# Nanobody variants against ribosomal protein bL21

A phenylalanine, set in a strand between a pair of glutamines and a lysine, is the most distinctive residue of this site on large ribosomal subunit protein bL21 from Saprospira. The binder is a 124-residue nanobody. Its structures and all effects on binding are computed estimates, not measurements.

Target: MYAIVEIKGQQFKVSEGQEIFVHRLDAKEGDQVTFDKVLLLAKDDTYQVGQPTVEAKVNTTVLEHLKGDKVIVFKKKRRKGYRKKNGHRQSFTKIKIDSIA

Starting nanobody: QVQLQQSGGGLVQAGGSLRLSCAASGRTSSIDYTGWFRQAPGKEREFVGGILWKFKFPTYADSVRGRFTISRDDAKATVYLQMNSLKPEDTAVYYCATDLDNGAFTDEEYYDIWGQGTQVTVSS

In silico complex, binder last:
């Protein structure tokens, strides 16, 4: 099961247990944050499309706040060495996807 | 192991239409989402739209919503970007991308595989 959720003007494909980086949230480490701009909810071979949103929520826990440099380094563990150093001074928040319901 | 080949660009007058193609080859069964980006002269690359392959679910940037349409041909493993009502400000190199990492599909940094780019020029 996964969802398409809009967070801070960006759209993410998320599943339970994932850790993702979003633009800085106004929250403390350990806080629980819920996002309700769910555009699509997919389960097995079926899905619900929002008009404009699906009645579902993405519950998350704030893990840490960090600068864009750390986010670029984290991405490189997954990618073949591509770099974009000087364009990323934004603050990010790492969140864990606890549940989608 | 996936390669993207783009086609369909060119010169068109304002108000006109173009269709861009992004043909995938290789392990195309592993493709989940294909995104379209563009880079105008002197500007940063920006998200245009994209499509979830399994459900053919398209998403669009606000600047192109209602004018651009994204579709996919299952048999040809090809994603199309239909651009209608083109404006001079749509002039850019257009890129398709896939192999999305666990991140925002509107952010170019999460894509590992890119097409070669297609120039679109809209004259007034």
């Amino acid at each position: 099961m996964y969802a398409i959720v809009e967070i801070k003007g960006q759209q993410f494909k998320v599943s339970e247990g994932q850790e993702i980086f979003v633009h800085r949230l106004d929250a403390k480490e350990g806080d629980q944050v819920t996002f309700d701009k769910v555009l699509l909810l997919a389960k097995d071979d079926t899905y619900q499309v929002g008009q404009p949103t699906v009645e579902a929520k993405v519950n998350t826990t704030v893990l840490e706040h960090l600068k864009g440099d750390k986010v670029i380094v984290f991405k490189k563990k997954r990618r073949k060495g591509y770099r974009k150093k000087n364009g990323h001074r934004q603050s990010f928040t790492k969140i864990k996807i606890d549940s989608i319901a | 192991q996936v390669q993207l080949q783009q086609s369909g660009g060119g010169l068109v007058q304002a108000g006109g239409s173009l269709r861009l193609s992004c043909a995938a080859s290789g392990r195309t069964s592993s493709i989940d989402y294909t995104g379209w980006f563009r880079q105008a002269p002197g500007k940063e690359r920006e998200f245009v739209g994209g499509i979830l392959w399994k459900f053919k679910f398209p998403t669009y940037a606000d600047s192109v919503r209602g004018r651009f349409t994204i579709s996919r041909d299952d048999a040809k493993a090809t994603v199309y970007l239909q651009m209608n009502s083109l404006k001079p400000e749509d002039t850019a190199v257009y890129y398709c991308a896939t192999d999305l990492d666990n991140g925002a599909f509107t952010d170019e940094e999460y894509y590992d595989i890119w097409g070669q780019g297609t120039q679109v020029t809209v004259s007034s």

Numbering is sequential along each chain rather than by an antibody scheme, and all mutations are in the binder. The starting design, which has no reliable pose, is the first running best.

## CDR3 and its CDR2 neighbors

D112E, in CDR3, leaves predicted binding about the same. The longer side chain keeps its negative charge, and neither design docks reliably, so the start remains the running best.

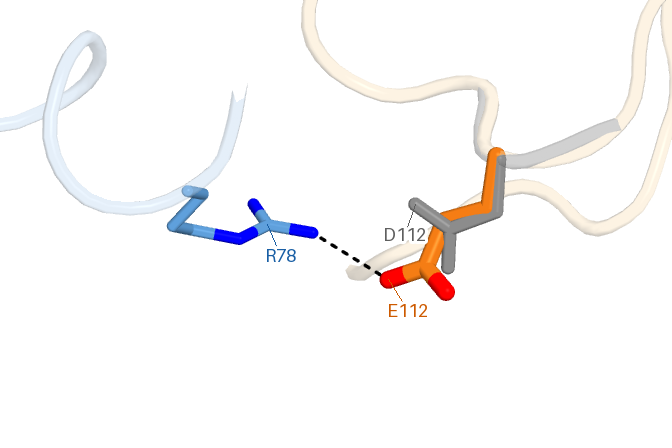
D112E near target R78, with the old binder laid onto the new pose, the old side chain gray, the new one orange and target residues blue. Here and below, any dashes link polar atoms that lie close in one sampled model; the description keeps to bonds found in a majority of the models.

F55S in CDR2, with G103A and F105W in CDR3, is predicted to bind more weakly. The pose remains uncertain, so contacts cannot explain the decline.

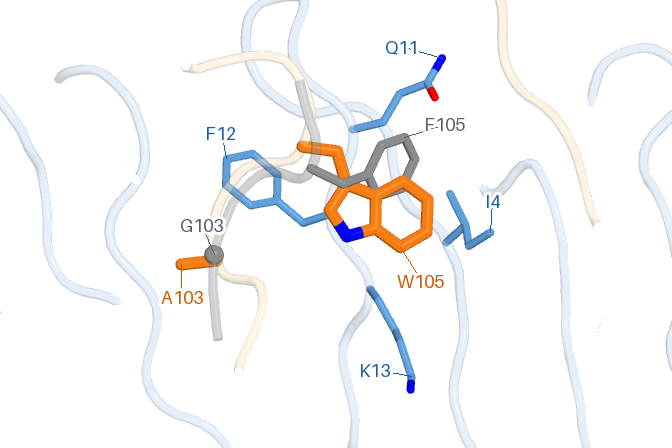
F105W and G103A with target I4, Q11, F12 and K13.

A104N, in CDR3, is expected to help greatly. A credible pose emerges, in which the asparagine hydrogen-bonds to target Q10 and rests against target F12. Its amide offers polar bonding that alanine's methyl cannot, which may help locate the loop on this strand. This variant becomes the running best.

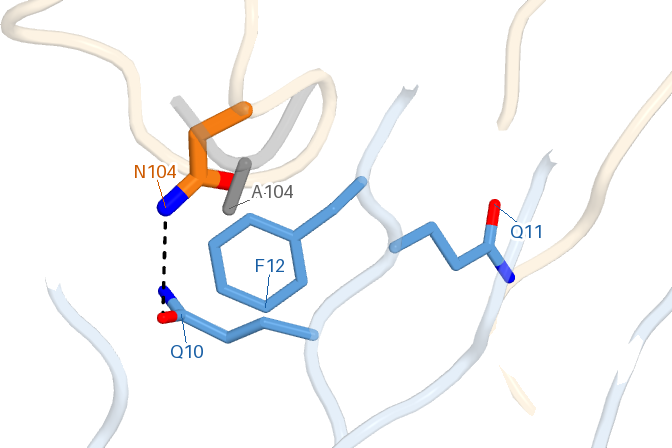
A104N with target Q10, Q11 and F12.

The combination of T59D in CDR2 with G103L and Y110R in CDR3 underperforms badly in silico. In the running best, T59 hydrogen-bonds to target Q11, G103 pairs its backbone with that of target K13, and Y110 lies against target K75. The variant has no dependable pose. An arginine near that lysine could be repelled, but the mutations are not separated.

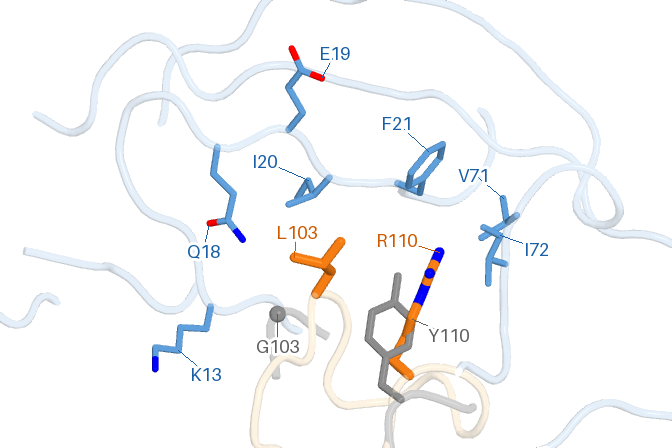
G103L and Y110R with target residues including K13, Q18, I20 and F21.

D107S, in CDR3, is expected to hurt. Both side chains only graze target Q10. Elsewhere, binder F105 gains packing on target Q11, while binder D112 loses its salt bridge to target R79. The cost may therefore be indirect, through a change in how the loop sits.

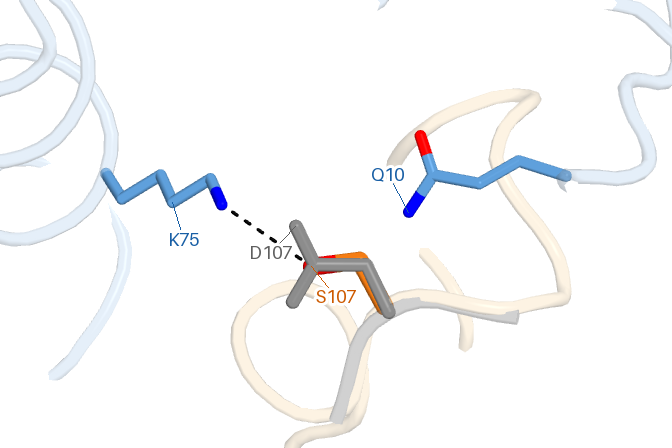
D107S with target Q10 and K75.

With G103I, the nanobody is predicted to bind much more tightly. The backbone hydrogen bond to target K13 persists, binder D101 gains a salt bridge to that lysine, and binder F105 settles against target Q11. Replacing flexible glycine with a β-branched residue plausibly steadies the extended conformation needed for strand pairing. The mutation is carried forward.

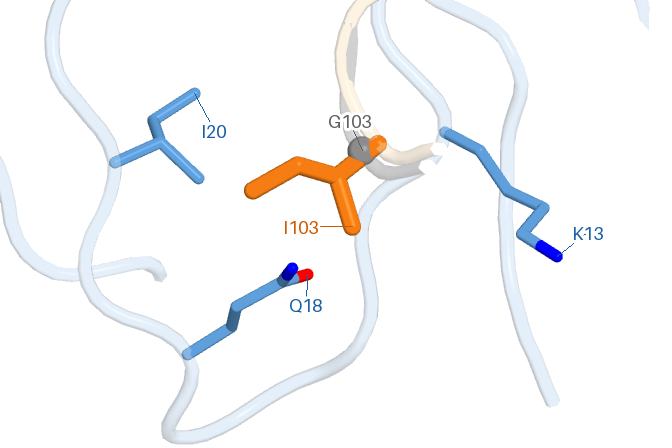
G103I with target K13, Q18 and I20.

## Around the strand from target Q10 to K13

D32E in CDR1, together with T59S and I103E, is predicted to bind far more weakly. Much survives: residue 32 keeps its salt bridge to target K13, residue 59 its hydrogen bond to target Q11, and residue 103 its backbone pairing, now with added packing on target I20. Binder D101 loses its bridge to K13, although that alone may not explain so large a drop.

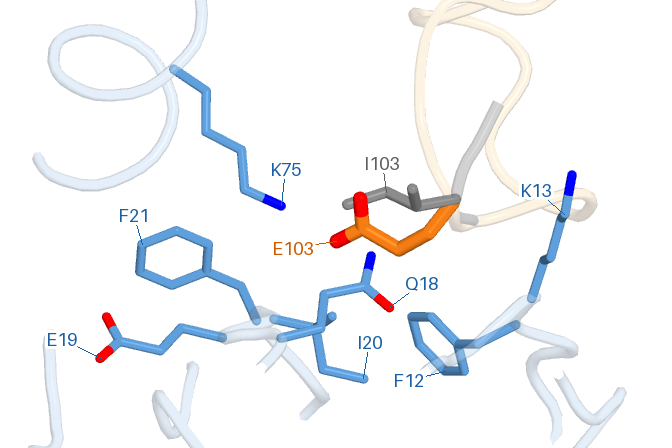
I103E with target residues including K13, Q18, I20 and K75.

A variant carrying D32S, T59V and N104F also falls far behind in silico. It removes the charge that pairs with target K13, the hydroxyl near target Q11 and the amide facing target Q10, and no reliable pose remains. These polar groups may jointly position the binder, though their separate shares are unknown.

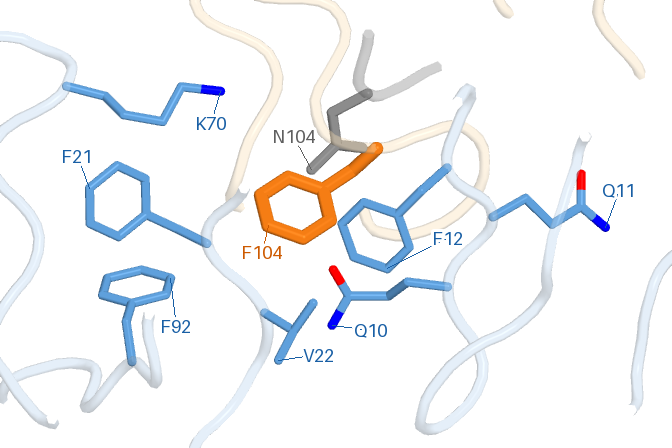
N104F with target residues including Q10, Q11, F12 and F21.

F55I, F105L and E109D together outperform the running best in silico. Residue 55 trades target A42 and D45 for L40 while staying on Y47, a hydrophobic setting suited to isoleucine. L105 gives up the phenylalanine's contact with target K13 but keeps I4, Q11 and the backbone bond to Q11. Where E109 only brushed target K75 and R79, the shorter D109 forms a salt bridge with K75 and a hydrogen bond with target Y82, packing against both.

Binder L52 and T59 also gain packing, on target K13 and I4 respectively. Salt bridges from binder K54 to target D45 and from binder D101 to K13 disappear. No mutation can be credited alone, and all three enter the running best.

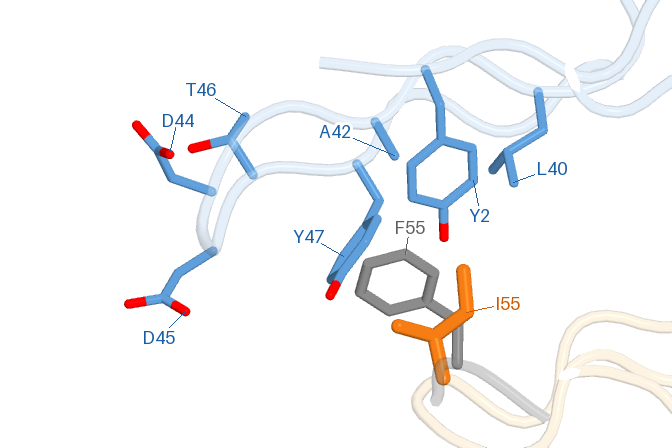
F55I with target residues including L40, A42, D45 and Y47.

## The basic stretch beyond target K75

Introducing T59Y, D109Y and D112Y is expected to hurt severely. Y112 spreads along target K75 to R79 and hydrogen-bonds to the K75 backbone, whereas the aspartate merely skimmed R79. However, Y59 loses the hydrogen bond to target Q11 and packing on I4. Y109 lies against target K75 and R83 without the former salt bridge or the bond to Y82. Binder L52 and I55 lose packing too. Broader aromatic contact apparently fails to repay these losses.

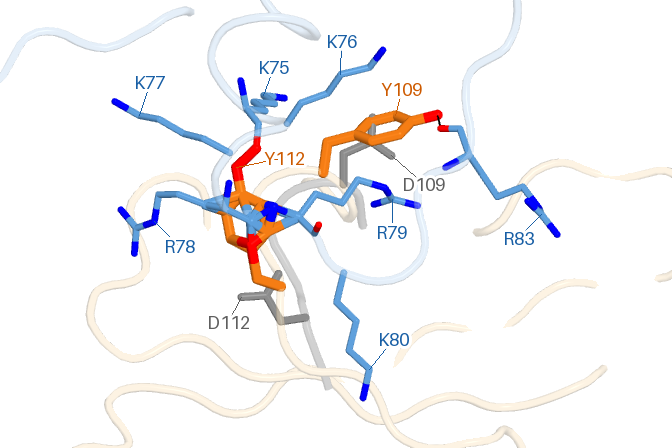
D109Y and D112Y with target K75 to K80 and R83.

P58A in CDR2, combined with N102V and Y111F in CDR3, is predicted to bind more tightly. Residues 58 and 111 make no persistent target contact before or after. V102 packs against target K13, which the asparagine hardly reached, and valine may suit the hydrocarbon portion of that lysine.

Binder T59 gains packing on target Q11, L105 reaches target F12, and D107 hydrogen-bonds to target Q10. Meanwhile, binder L52 leaves target Y2 and K13, and T59 leaves target I4. The set becomes the running best, with individual contributions unresolved.

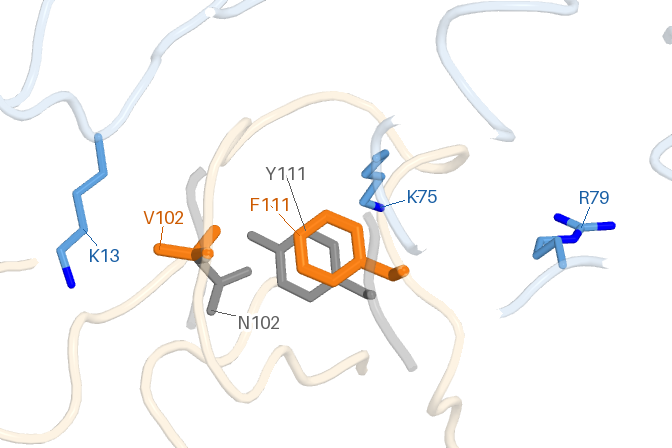
N102V and Y111F with target K13, K75 and R79.

## The CDR3 center and its flanks

N104L, L105Y and D107H jointly underperform by a wide margin in silico. Residues 104 and 107 both lose their hydrogen bonds to target Q10, although L104 still packs on Q10 and F12. Y105 retains the backbone bond to target Q11 and contact with I4 and K13, but stops packing on Q11 and F12. Binder V102 also loses its contact with K13.

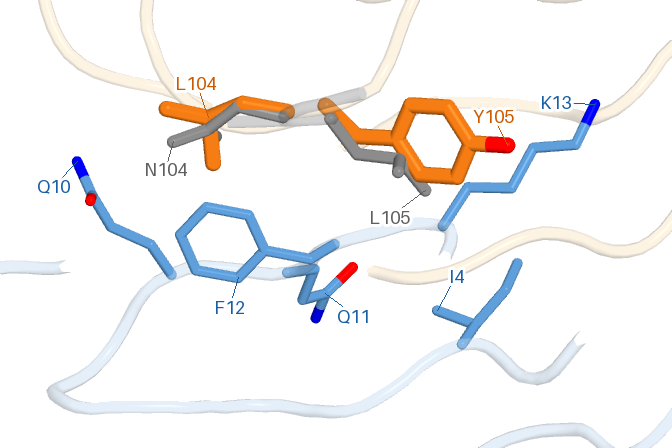
L105Y and N104L with target I4 and Q10 to K13.

On its own, N104L is predicted to bind more weakly. Leucine is close to asparagine in size and packs on target Q10 and F12, but cannot reproduce the hydrogen bond to Q10. New packing between binder D112 and target R79 does not compensate. This supports a role for the amide itself, and the milder decline suggests that L105Y or D107H adds to the preceding loss.

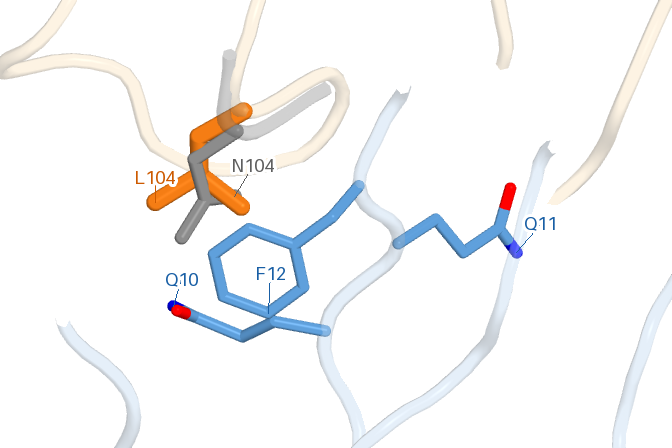
N104L with target Q10, Q11 and F12.

Predicted binding also weakens with L105I. Isoleucine keeps the backbone bond and packing with target Q11, but loses leucine's contacts with target I4, F12 and K13. Since the two are isomers, shape is the likely cause: branching nearer the backbone seems to fit this spot less well.

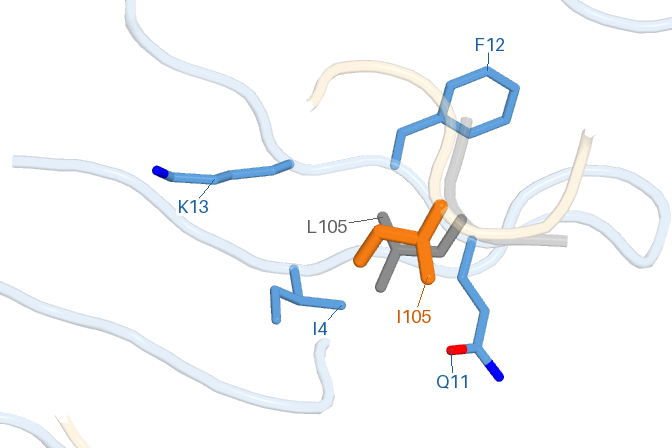
L105I with target I4, Q11, F12 and K13.

L52Y and T59A in CDR2, with D107W, are expected to hurt greatly. Beforehand, L52 rests on target I4, while T59 and D107 hydrogen-bond to target Q11 and Q10. Afterward, the pose is unreliable. Added bulk, lost polar partners or both could be responsible.

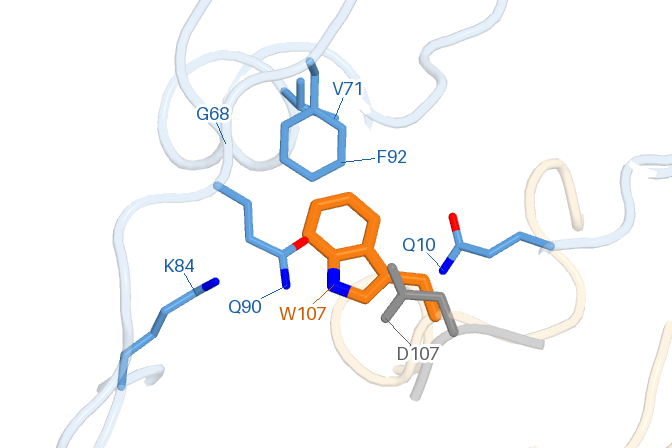
D107W with target residues including Q10, V71, K84 and F92.

The variant with I55R, L105Y and Y110W is predicted to bind much more weakly. R55 keeps target Y47 but loses L40, and Y105 loses target F12. W110 makes no lasting contact, whereas the tyrosine packed on target K75 and made a backbone hydrogen bond to K76.

The pose shifts, bringing binder F47 and Y60 to target Q11 and placing binder D62 near the like-charged target E6. Binder T59 and V102 lose packing, and D107 loses its bond to target Q10. This rearrangement obscures each mutation's share.

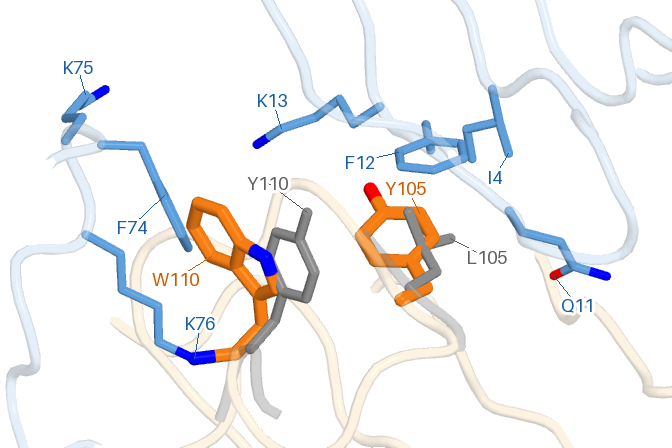
L105Y and Y110W with target residues including I4, F12, K75 and K76.

## What the target favors

The overall best design carries F55I, P58A, N102V, G103I, A104N, F105L, E109D and Y111F. It has a confidently modelled interface and is predicted to bind much more tightly than the start.

Final nanobody: QVQLQQSGGGLVQAGGSLRLSCAASGRTSSIDYTGWFRQAPGKEREFVGGILWKIKFATYADSVRGRFTISRDDAKATVYLQMNSLKPEDTAVYYCATDLDVINLTDEDYFDIWGQGTQVTVSS

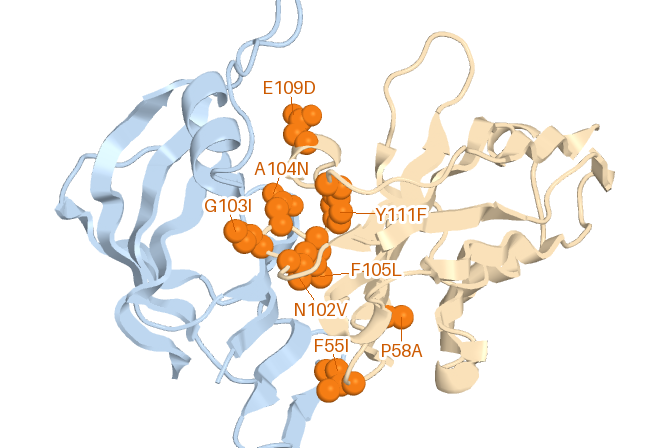
The final complex, with the target pale blue, the binder pale orange and side chains that differ from the start as orange spheres.

The predictions favor a CDR3 that pairs with the target strand, through backbone bonds from binder 103 to K13 and from binder 105 to Q11. Single mutations support isoleucine over glycine at 103, asparagine over alanine or leucine at 104, leucine over isoleucine at 105, and aspartate over serine at 107.

Around this core, the final model places binder T59 and T106 in hydrogen bonds with target Q11, and binder D32 and V102 against target K13. Hydrophobic CDR2 residues cover the adjoining surface: L52 on target I4, I55 on L40 and Y47, and F57 on L39, L40 and V49. Binder I103 and Y110 rest on target K75, and binder E108 pairs with target K85. The contacts first seen for D109 are not among those of the final model.

The predictions argue against removing the polar partners of target Q10. On weaker evidence, drawn only from combined mutations, they also disfavor replacing binder T59 or Y110, putting a charge at 55 or 103, and adding tyrosine or tryptophan at 105.